# Reading a nanobody interface, substitution by substitution

How can a binder cover a patch of nonpolar side chains while also accommodating the charged and polar groups around it? That is the problem posed by this site on an integrating conjugative element protein from Pseudomonas. Its strands offer leucine, valine and serine, while its helices mix leucines with arginines and a glutamate. Burying nonpolar surface is generally favorable, but a polar group taken out of water needs a new partner.

The binder is a nanobody of 121 residues. All structures and binding outcomes here come from computation, and none has been measured.

Target sequence: MPVRTARMTPGTVQGRIINAPGLQPLFLVGDDETSRRWLQERGAVLKQMQAVGLVVNVATPERLAVVRSWLPDALVSPASGDELSQRLGLNHYPVLITPTAIEQ

Starting nanobody: QVQLVESGGGLVQAGGSLRLSCAASGFTFNPLFMHWYRQAPGKEREWVAAIAVSDGYTHYADSVKGRFTISRDNAKNTVYLQMNSLKPEDTAVYYCNVFGDSSTRLLSNYWGQGTQVTVSA

Folding the sequences together gives this model.
Amino acid sequence: MPVRTARMTPGTVQGRIINAPGLQPLFLVGDDETSRRWLQERGAVLKQMQAVGLVVNVATPERLAVVRSWLPDALVSPASGDELSQRLGLNHYPVLITPTAIEQ
Amino acid sequence: QVQLVESGGGLVQAGGSLRLSCAASGFTFNPLFMHWYRQAPGKEREWVAAIAVSDGYTHYADSVKGRFTISRDNAKNTVYLQMNSLKPEDTAVYYCNVFGDSSTRLLSNYWGQGTQVTVSA
Repeated sequence: MPVRTARMTPGTVQGRIINAPGLQPLFLVGDDETSRRWLQERGAVLKQMQAVGLVVNVATPERLAVVRSWLPDALVSPASGDELSQRLGLNHYPVLITPTAIEQ
Repeated sequence: QVQLVESGGGLVQAGGSLRLSCAASGFTFNPLFMHWYRQAPGKEREWVAAIAVSDGYTHYADSVKGRFTISRDNAKNTVYLQMNSLKPEDTAVYYCNVFGDSSTRLLSNYWGQGTQVTVSA
């Protein structure tokens, strides 16, 4: 850390269908208020599907610990989301990526 | 070409210990997450433990908390599962899984072939 994702900011994500069989469900979040609300709203679904998360904008270990406190039953790691942003056309988080969909 | 090789499985009496290893070879990337899963006969594969490679943060299934410890040796590209106080219900094939390539493909997902753990009463 710090981890930065220059291509992504908090915002709205349009849902879409994809075809990625065998993909581990993956969510992208930051340490912002929109990400916090999303994690608290979606937490049961994320836990049920055993999704892992990337914290794509986080400056310090203390802020990472704050993000972890919002959904303690899920595993997250700080990582840049720029590669995924380029590959998938993603400009905003929070977002969930599953084998069949990209959705907020 | 990435390959994961599990080892350390075997037959052990209840209350005993085993240490599983998962050695990565052919790696040119640094995975984000390493996991252990297990599958007992006739059951769905279940998650056991995970480690976030960047900072060593660990997480465990409730059924193994306090008995199992996941750890990693960065120098050897190897993850371990120390299994203590083993019970017959821990009998399963144990699988290593790695997810994420922080350098090239964040969606990459690799599985080992599994190692059998059998715990006798």

Numbering runs sequentially along each chain and follows no antibody scheme. Substitutions are always in the binder, whose three recognition loops are CDR1, CDR2 and CDR3. Each variant is built on, and compared with, the best design so far, which at first is the starting nanobody.

## Variant 1

If L32->Y + R105->Y + L106->N were the only changes, would binding remain the same?

Prediction: Yes, about the same. In CDR1, Y32 keeps the leucine's contact with target A79 and adds target L54. In CDR3, R105 only grazes target R87, and Y105 finds no lasting partner. N106 trades packing on target L84 for a hydrogen bond to target R87. Gains and losses may cancel, and the starting design stays.

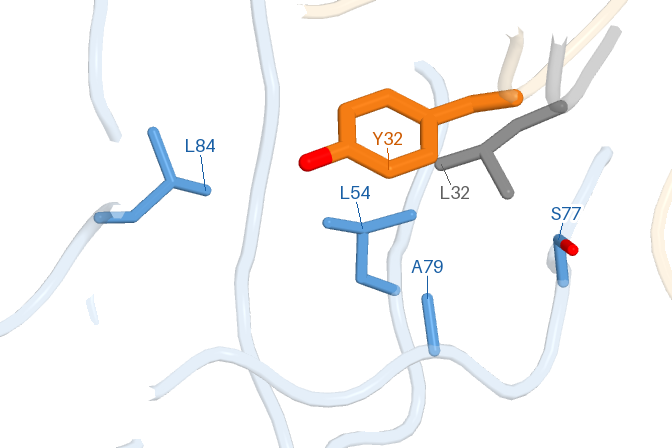
L32->Y near target L54, S77, A79 and L84, with the old side chain gray, the new one orange and target residues blue. Dashes in these pictures mark polar contacts in a single prediction; the text follows the consensus of the predictions, so the two can differ.

## Variant 2

Is F33->S + D55->W + F99->Y harmful or helpful to the complex?

Prediction: Very harmful. Before the change, binder F33 in CDR1 lies on target strand residues V52, L75, V76 and S77. Binder D55 in CDR2 forms a salt bridge with target R68, and binder F99 in CDR3 packs against target Q24 and V52. The variant has no reliable modelled placement. Losing both a ring and a charge pair could explain this, but the effects cannot be separated.

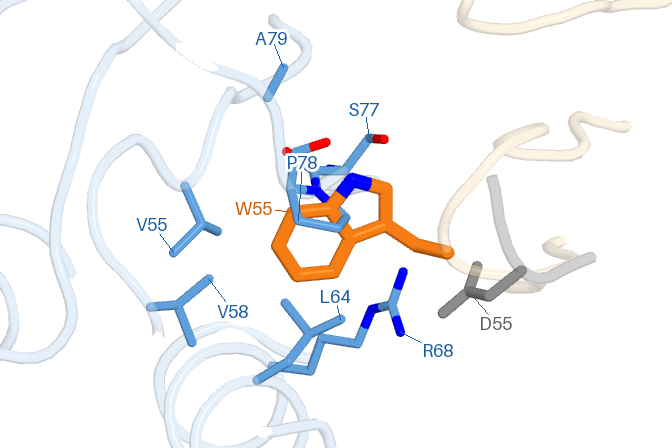
D55->W, overlaid on the earlier design's pose, near target L64, R68, S77 and P78.

## Variant 3

How does L107->A alter the way the binder recognises the target?

Prediction: Recognition worsens. Binder L107 in CDR3 rests on target L23 and L84, whereas alanine only brushes target L23 and L26. Binder L106 gains a contact with target R87, which does not compensate. This cluster of leucines probably needs a longer nonpolar side chain to fill it, so L107 stays.

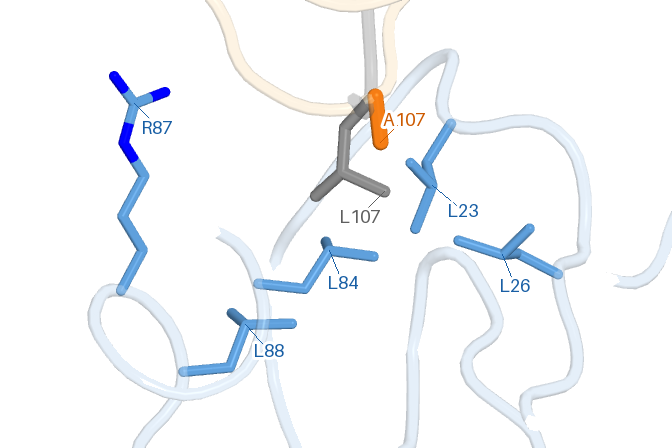
L107->A among target L23, L26, L84, R87 and L88.

## Variant 4

Would binding hold steady with F33->Y + A50->W + D55->E?

Prediction: No, it would fall sharply. No trustworthy arrangement of the complex emerges. Tyrosine adds a hydroxyl to the ring covering the target strands, tryptophan greatly enlarges a CDR2 residue that touches target L75, and glutamate lengthens the salt-bridge partner of target R68. Crowding is plausible, though no single substitution can be blamed.

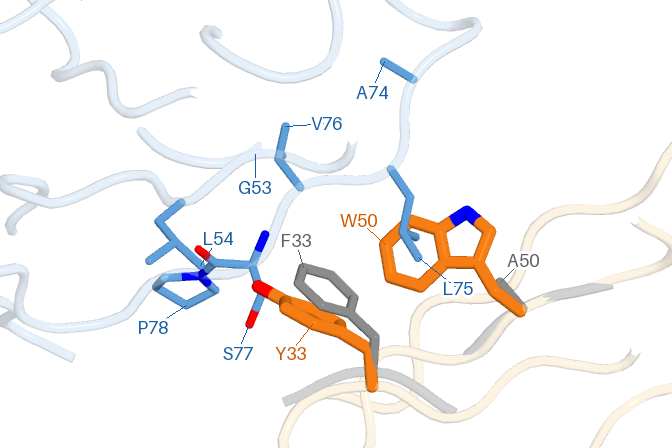
F33->Y + A50->W, overlaid on the earlier design's pose, near target L75, V76 and S77.

## Variant 5

Does Y57->G help or harm the complex?

Prediction: It harms it greatly. Binder Y57 in CDR2 packs against R68 on a target helix, and with glycine there the model cannot place the binder with confidence. An aromatic ring suits arginine's flat, charged end and its hydrocarbon stem. Glycine removes that surface and may also loosen the loop.

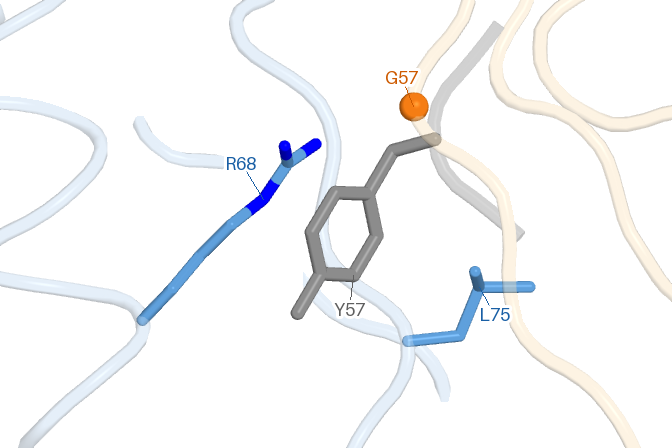
Y57->G beside target R68 and L75.

## Variant 6

What does S54->A do to recognition of the target?

Prediction: Recognition improves. Binder S54 in CDR2 hydrogen-bonds to target S77. Alanine gives up that bond and packs on target P78, while binder L106 gains contact with target R87. The hydrogen bond may not repay the cost of taking a hydroxyl out of water, whereas a methyl group fits comfortably against proline. This becomes the best design so far, and later variants are built on it.

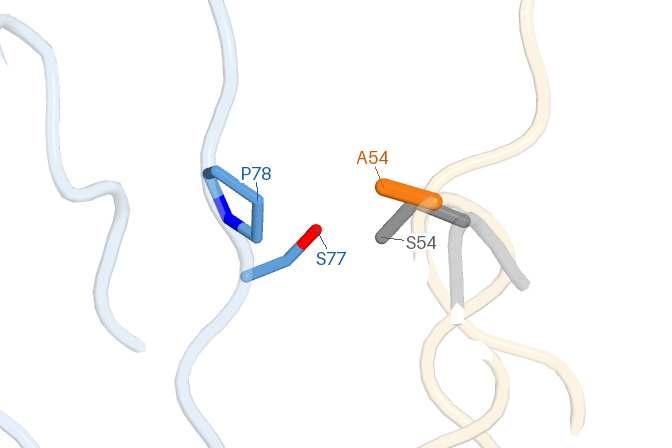
S54->A beside target S77 and P78.

## Variant 7

If L32->F were the only difference from the best design so far, would binding remain the same?

Prediction: Yes, roughly. Binder L32 now only skims target L54, S77 and A79, while phenylalanine settles against target L54 and A79. Binder L106 and L107 also pick up target L88 and L23, respectively. These added contacts bring no clear advantage, and the variant is not adopted.

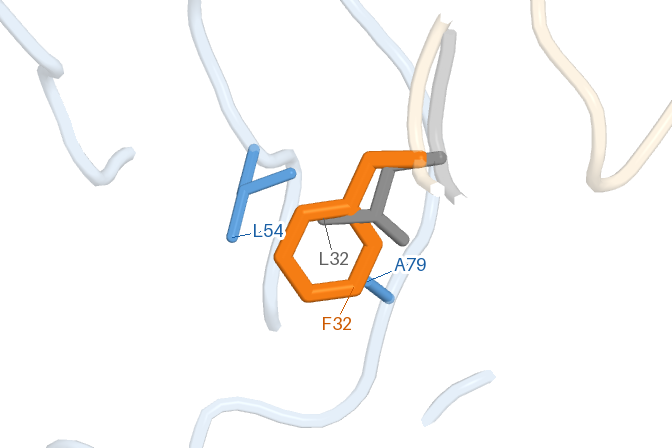
L32->F next to target L54 and A79.

## Variant 8

Is N109->Q harmful or helpful to the complex?

Prediction: Neither; it is roughly neutral. Binder N109 in CDR3 hardly reaches Q24 in a target loop. Glutamine, one carbon longer, both packs against it and hydrogen-bonds to it. A bond between flexible amides may be worth little more than their bonds to water. N109 stays.

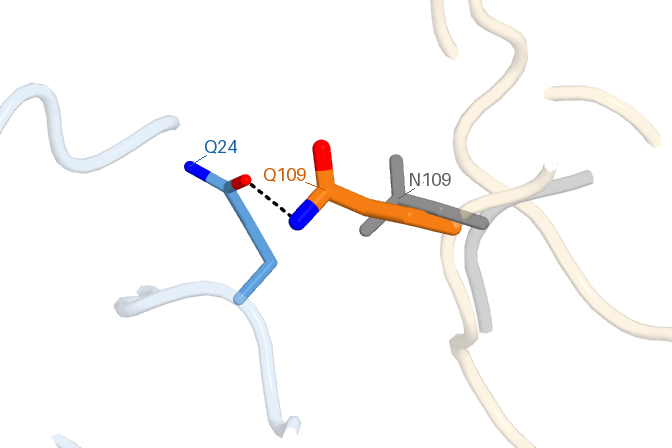
N109->Q beside target Q24.

## Variant 9

How does Y57->R change the binder's recognition of the target?

Prediction: Recognition worsens greatly. The ring that lies against target R68 gives way to a positive charge, and no dependable binding position is found. Repulsion between the arginines may contribute. Since glycine also fares badly here, loss of the tyrosine itself is the simpler shared explanation.

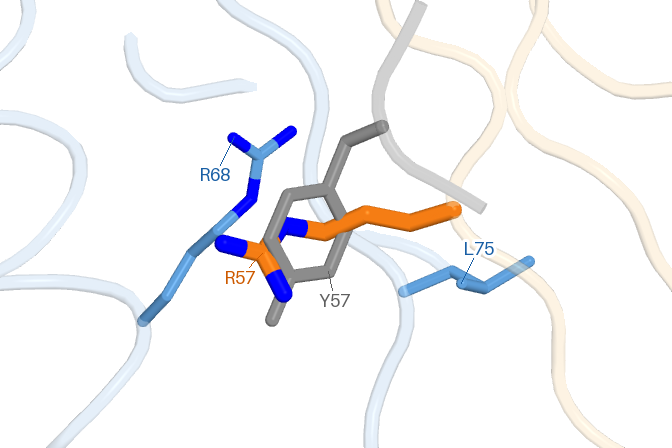
Y57->R beside target R68 and L75.

## Variant 10

Would F33->M + A54->R + Y57->R leave binding as it is?

Prediction: No, it would decrease greatly. The substitutions remove the rings facing the target strands and target R68, and put a long, charged side chain where alanine meets target P78. The modelled placement is unreliable. Y57->R is already very damaging alone, so little can be learned about the other two.

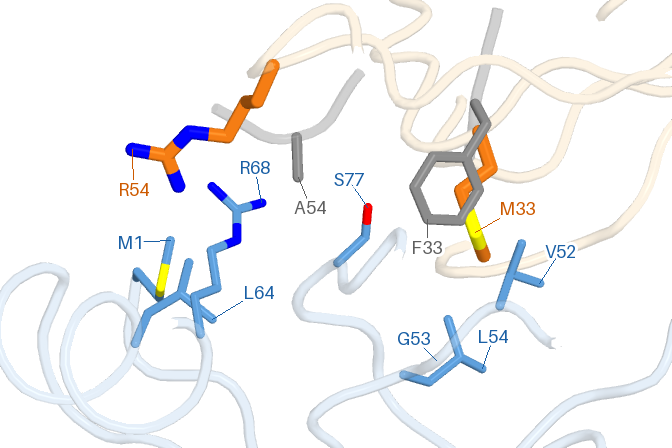
F33->M + A54->R near target V52, L54, R68 and S77.

## Variant 11

Is L106->M a help or a hindrance to the complex?

Prediction: Neither, to any clear degree. Binder L106 lies along a target helix, touching E83, L84 and R87. Methionine keeps only target L84, while binder H59 gains packing on target D73. Together with variant 1, this suggests that position 106 tolerates varied side chains. The best design so far is unchanged.

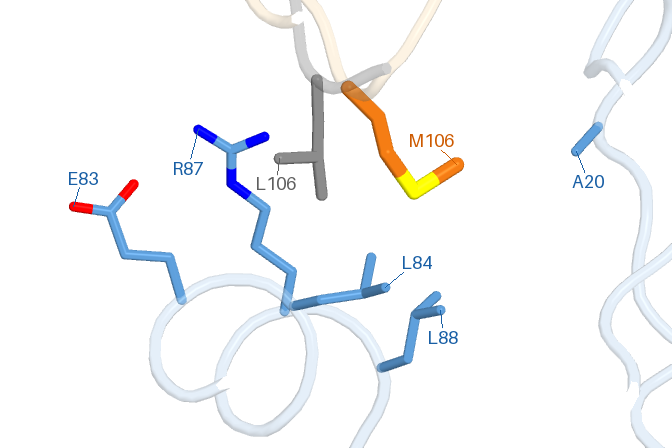
L106->M near target E83, L84, R87 and L88.

## Variant 12

How does A52->M + A54->M + Y57->W affect recognition?

Prediction: Recognition becomes far worse. All three substitutions enlarge CDR2. Binder A52 lightly touches target R68, V76 and S77, but M52 only grazes target R68. M54 loses the alanine's close fit on target P78, although W57 still packs on target R68. The extra bulk may keep the loop from seating closely.

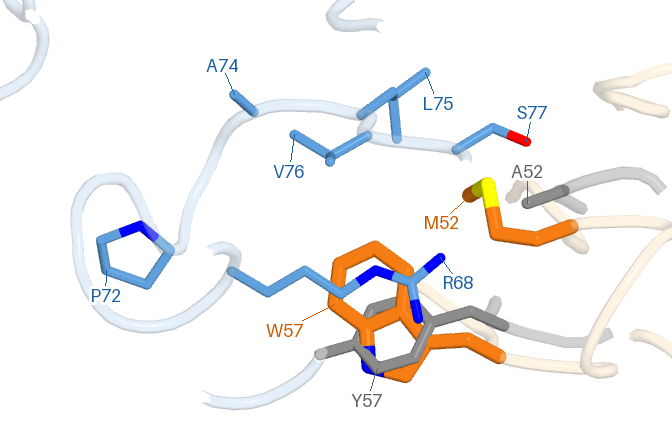
Y57->W + A52->M near target R68, L75, V76 and S77.

## Variant 13

With L32->E + F33->Q + L107->V, would binding stay the same?

Prediction: No, it would drop steeply. The binder shifts on the target. Its E32 packs on target A79, and its Q33 retains target V52 and L75 while hydrogen-bonding to target S77 and the backbone of target G53. V107 loses the leucine's hold on target L84, and binder L106 leaves target R87. The new bonds, including one from binder H59 to the target D73 backbone, apparently cannot replace the lost nonpolar packing.

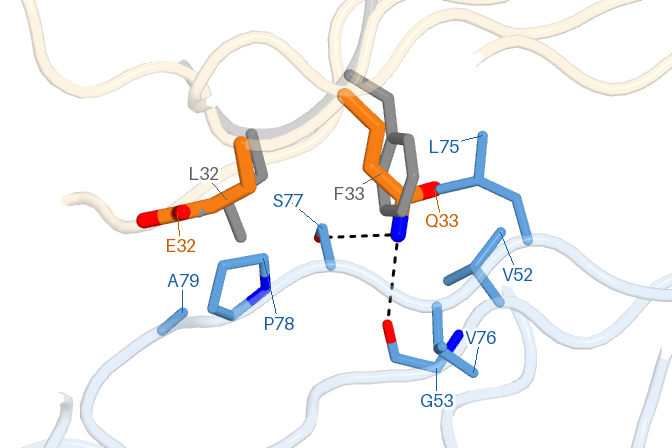
F33->Q + L32->E near target V52, G53, L75, S77 and A79.

## Variant 14

Is L32->K + A52->S + Y57->W harmful or helpful?

Prediction: Harmful. Binder K32 packs on target A79, S52 gains a hydrogen bond to target S77, and W57 covers both target R68 and L75. These contacts look reasonable and do not explain the decline. It is smaller than in variant 12, which also carries W57, so the accompanying substitutions seem to matter.

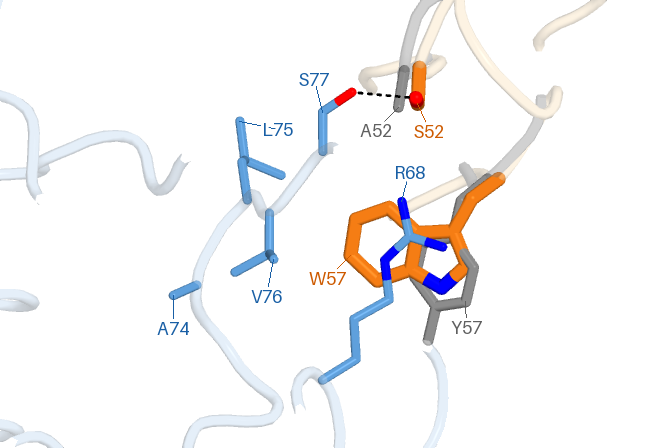
Y57->W + A52->S near target R68, L75 and S77.

## Variant 15

How does D55->E + Y57->F + L107->N alter recognition of the target?

Prediction: Recognition deteriorates badly. No convincing complex is modelled. The first two substitutions keep a negative charge and a ring for target R68, while the third replaces the leucine on target L84 with a polar amide. Variant 3 makes position 107 a reasonable suspect, but the conservative changes cannot be assumed harmless.

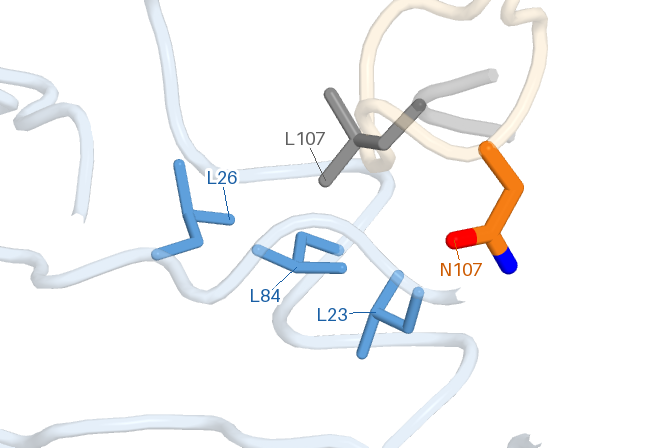
L107->N, overlaid on the earlier design's pose, among target L23, L26 and L84.

## Variant 16

If L32->V + D55->L + Y57->Q were the only changes, would binding be preserved?

Prediction: No, it would be much weaker. Valine shortens a side chain that has only slight contact with the target. The other two substitutions take away both the salt bridge and the ring at target R68. That double loss is a likely reason why the binder's placement becomes uncertain.

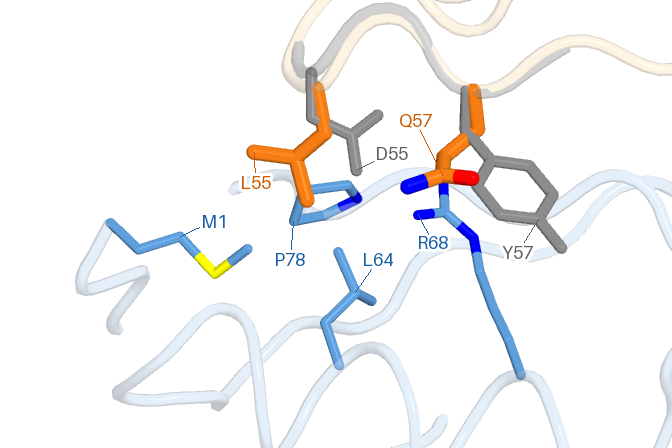
D55->L + Y57->Q, overlaid on the earlier design's pose, near target L64, R68 and P78.

## Variant 17

Does D55->G + Y57->S + F99->L strengthen or weaken the complex?

Prediction: It weakens it greatly. Target R68 loses its charged and aromatic partners, and leucine replaces the ring against target Q24 and V52. The model offers no dependable binding position. The CDR2 changes could be enough to explain this, leaving the importance of binder F99 unresolved.

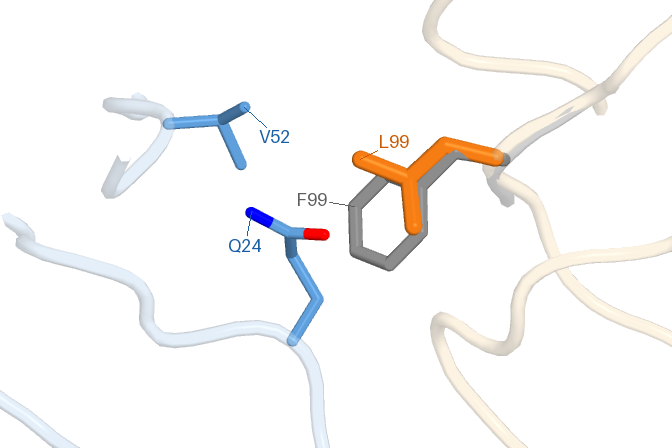
F99->L, overlaid on the earlier design's pose, beside target Q24 and V52.

## Variant 18

What effect does A50->M have on recognition?

Prediction: Recognition worsens markedly. Methionine packs on target L75 just as alanine does, and binder H59 gains contact with target D73, so the contacts alone give no reason. There may be room for only a small side chain here, which would also fit the result with tryptophan in variant 4. A50 stays.

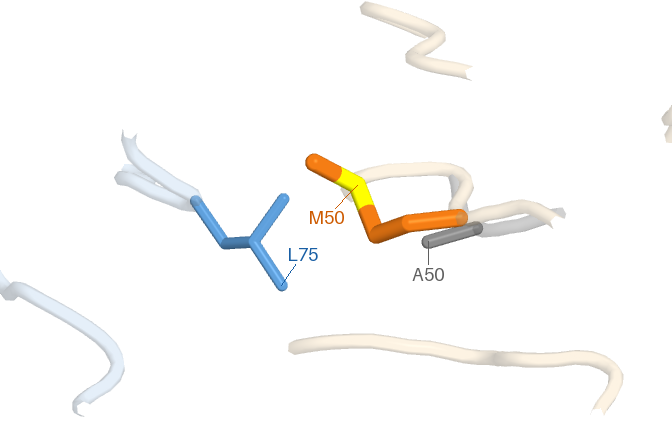
A50->M against target L75.

## Variant 19

Would binding remain the same with L32->F + D101->I + L106->P?

Prediction: No, it would increase. Binder D101 in CDR3 sits near target E83, like charge against like. Isoleucine removes that pairing and packs on target E83 and L84. P106 moves the leucine's contacts along the helix to target R87 and L88, and may stiffen the loop. F32 replaces glancing contacts with packing on target L54, A79 and L84.

Relief of charge repulsion is a plausible cause. However, L32->F is neutral alone and the other two are untested singly, so the credit belongs to the combination. All three are carried forward.

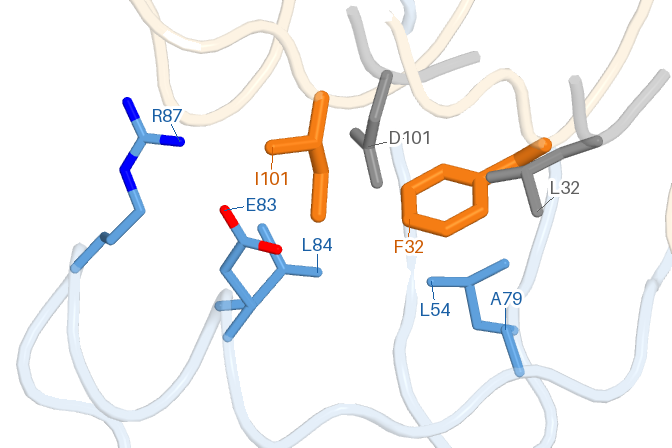
L32->F + D101->I near target L54, A79, E83, L84 and R87.

## The resulting design

Variant 19 is the best overall, carrying L32->F + S54->A + D101->I + L106->P. It is predicted to bind far better than the starting nanobody, and its interface is modelled with confidence.

Final nanobody: QVQLVESGGGLVQAGGSLRLSCAASGFTFNPFFMHWYRQAPGKEREWVAAIAVADGYTHYADSVKGRFTISRDNAKNTVYLQMNSLKPEDTAVYYCNVFGISSTRPLSNYWGQGTQVTVSA

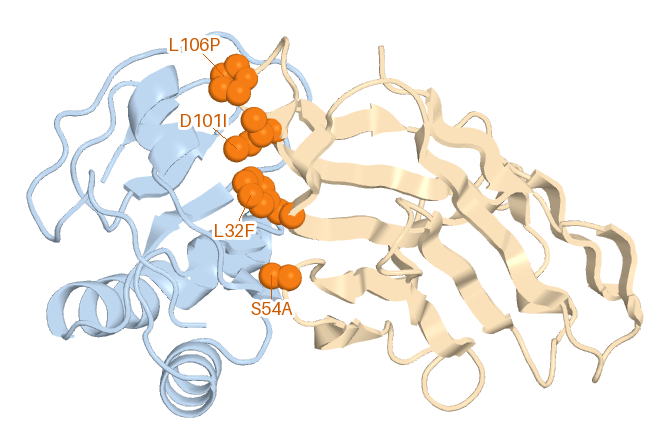
The whole final complex, with the target pale blue, the binder pale orange and side chains that differ from the start as orange spheres.

## What this target wants from a binder

The predictions favor an aromatic ring and a negative charge at target R68, supplied by binder Y57 and D55. The evidence for tyrosine is direct, while aspartate is only ever changed in combination. Nearby, small binder side chains are preferred: A50 against target L75, A54 against target P78 and, less certainly, A52 against target S77.

Nonpolar packing carries much of the remaining modelled interface. Binder F33 spans target V52, L54 and L75 to S77, and binder F99 covers target L23, Q24, L26 and V52, though neither is tested alone. Binder L107 supplies a sizeable nonpolar side chain among target L23, L26, L84 and I97. Binder F32, I101 and P106 together cover the helix from target E83 to L88, where the backbone of binder S102 and S103 hydrogen-bonds to target R87. Binder positions 32, 106 and 109 accept some variation.

The predictions argue against removing the ring at binder position 57, adding bulk at 50, shrinking 107 and, more tentatively, placing a negative charge near target E83. They also give little reason to pursue hydrogen bonds for their own sake, since adding one at target Q24 changes little and giving one up at target S77 accompanies a gain.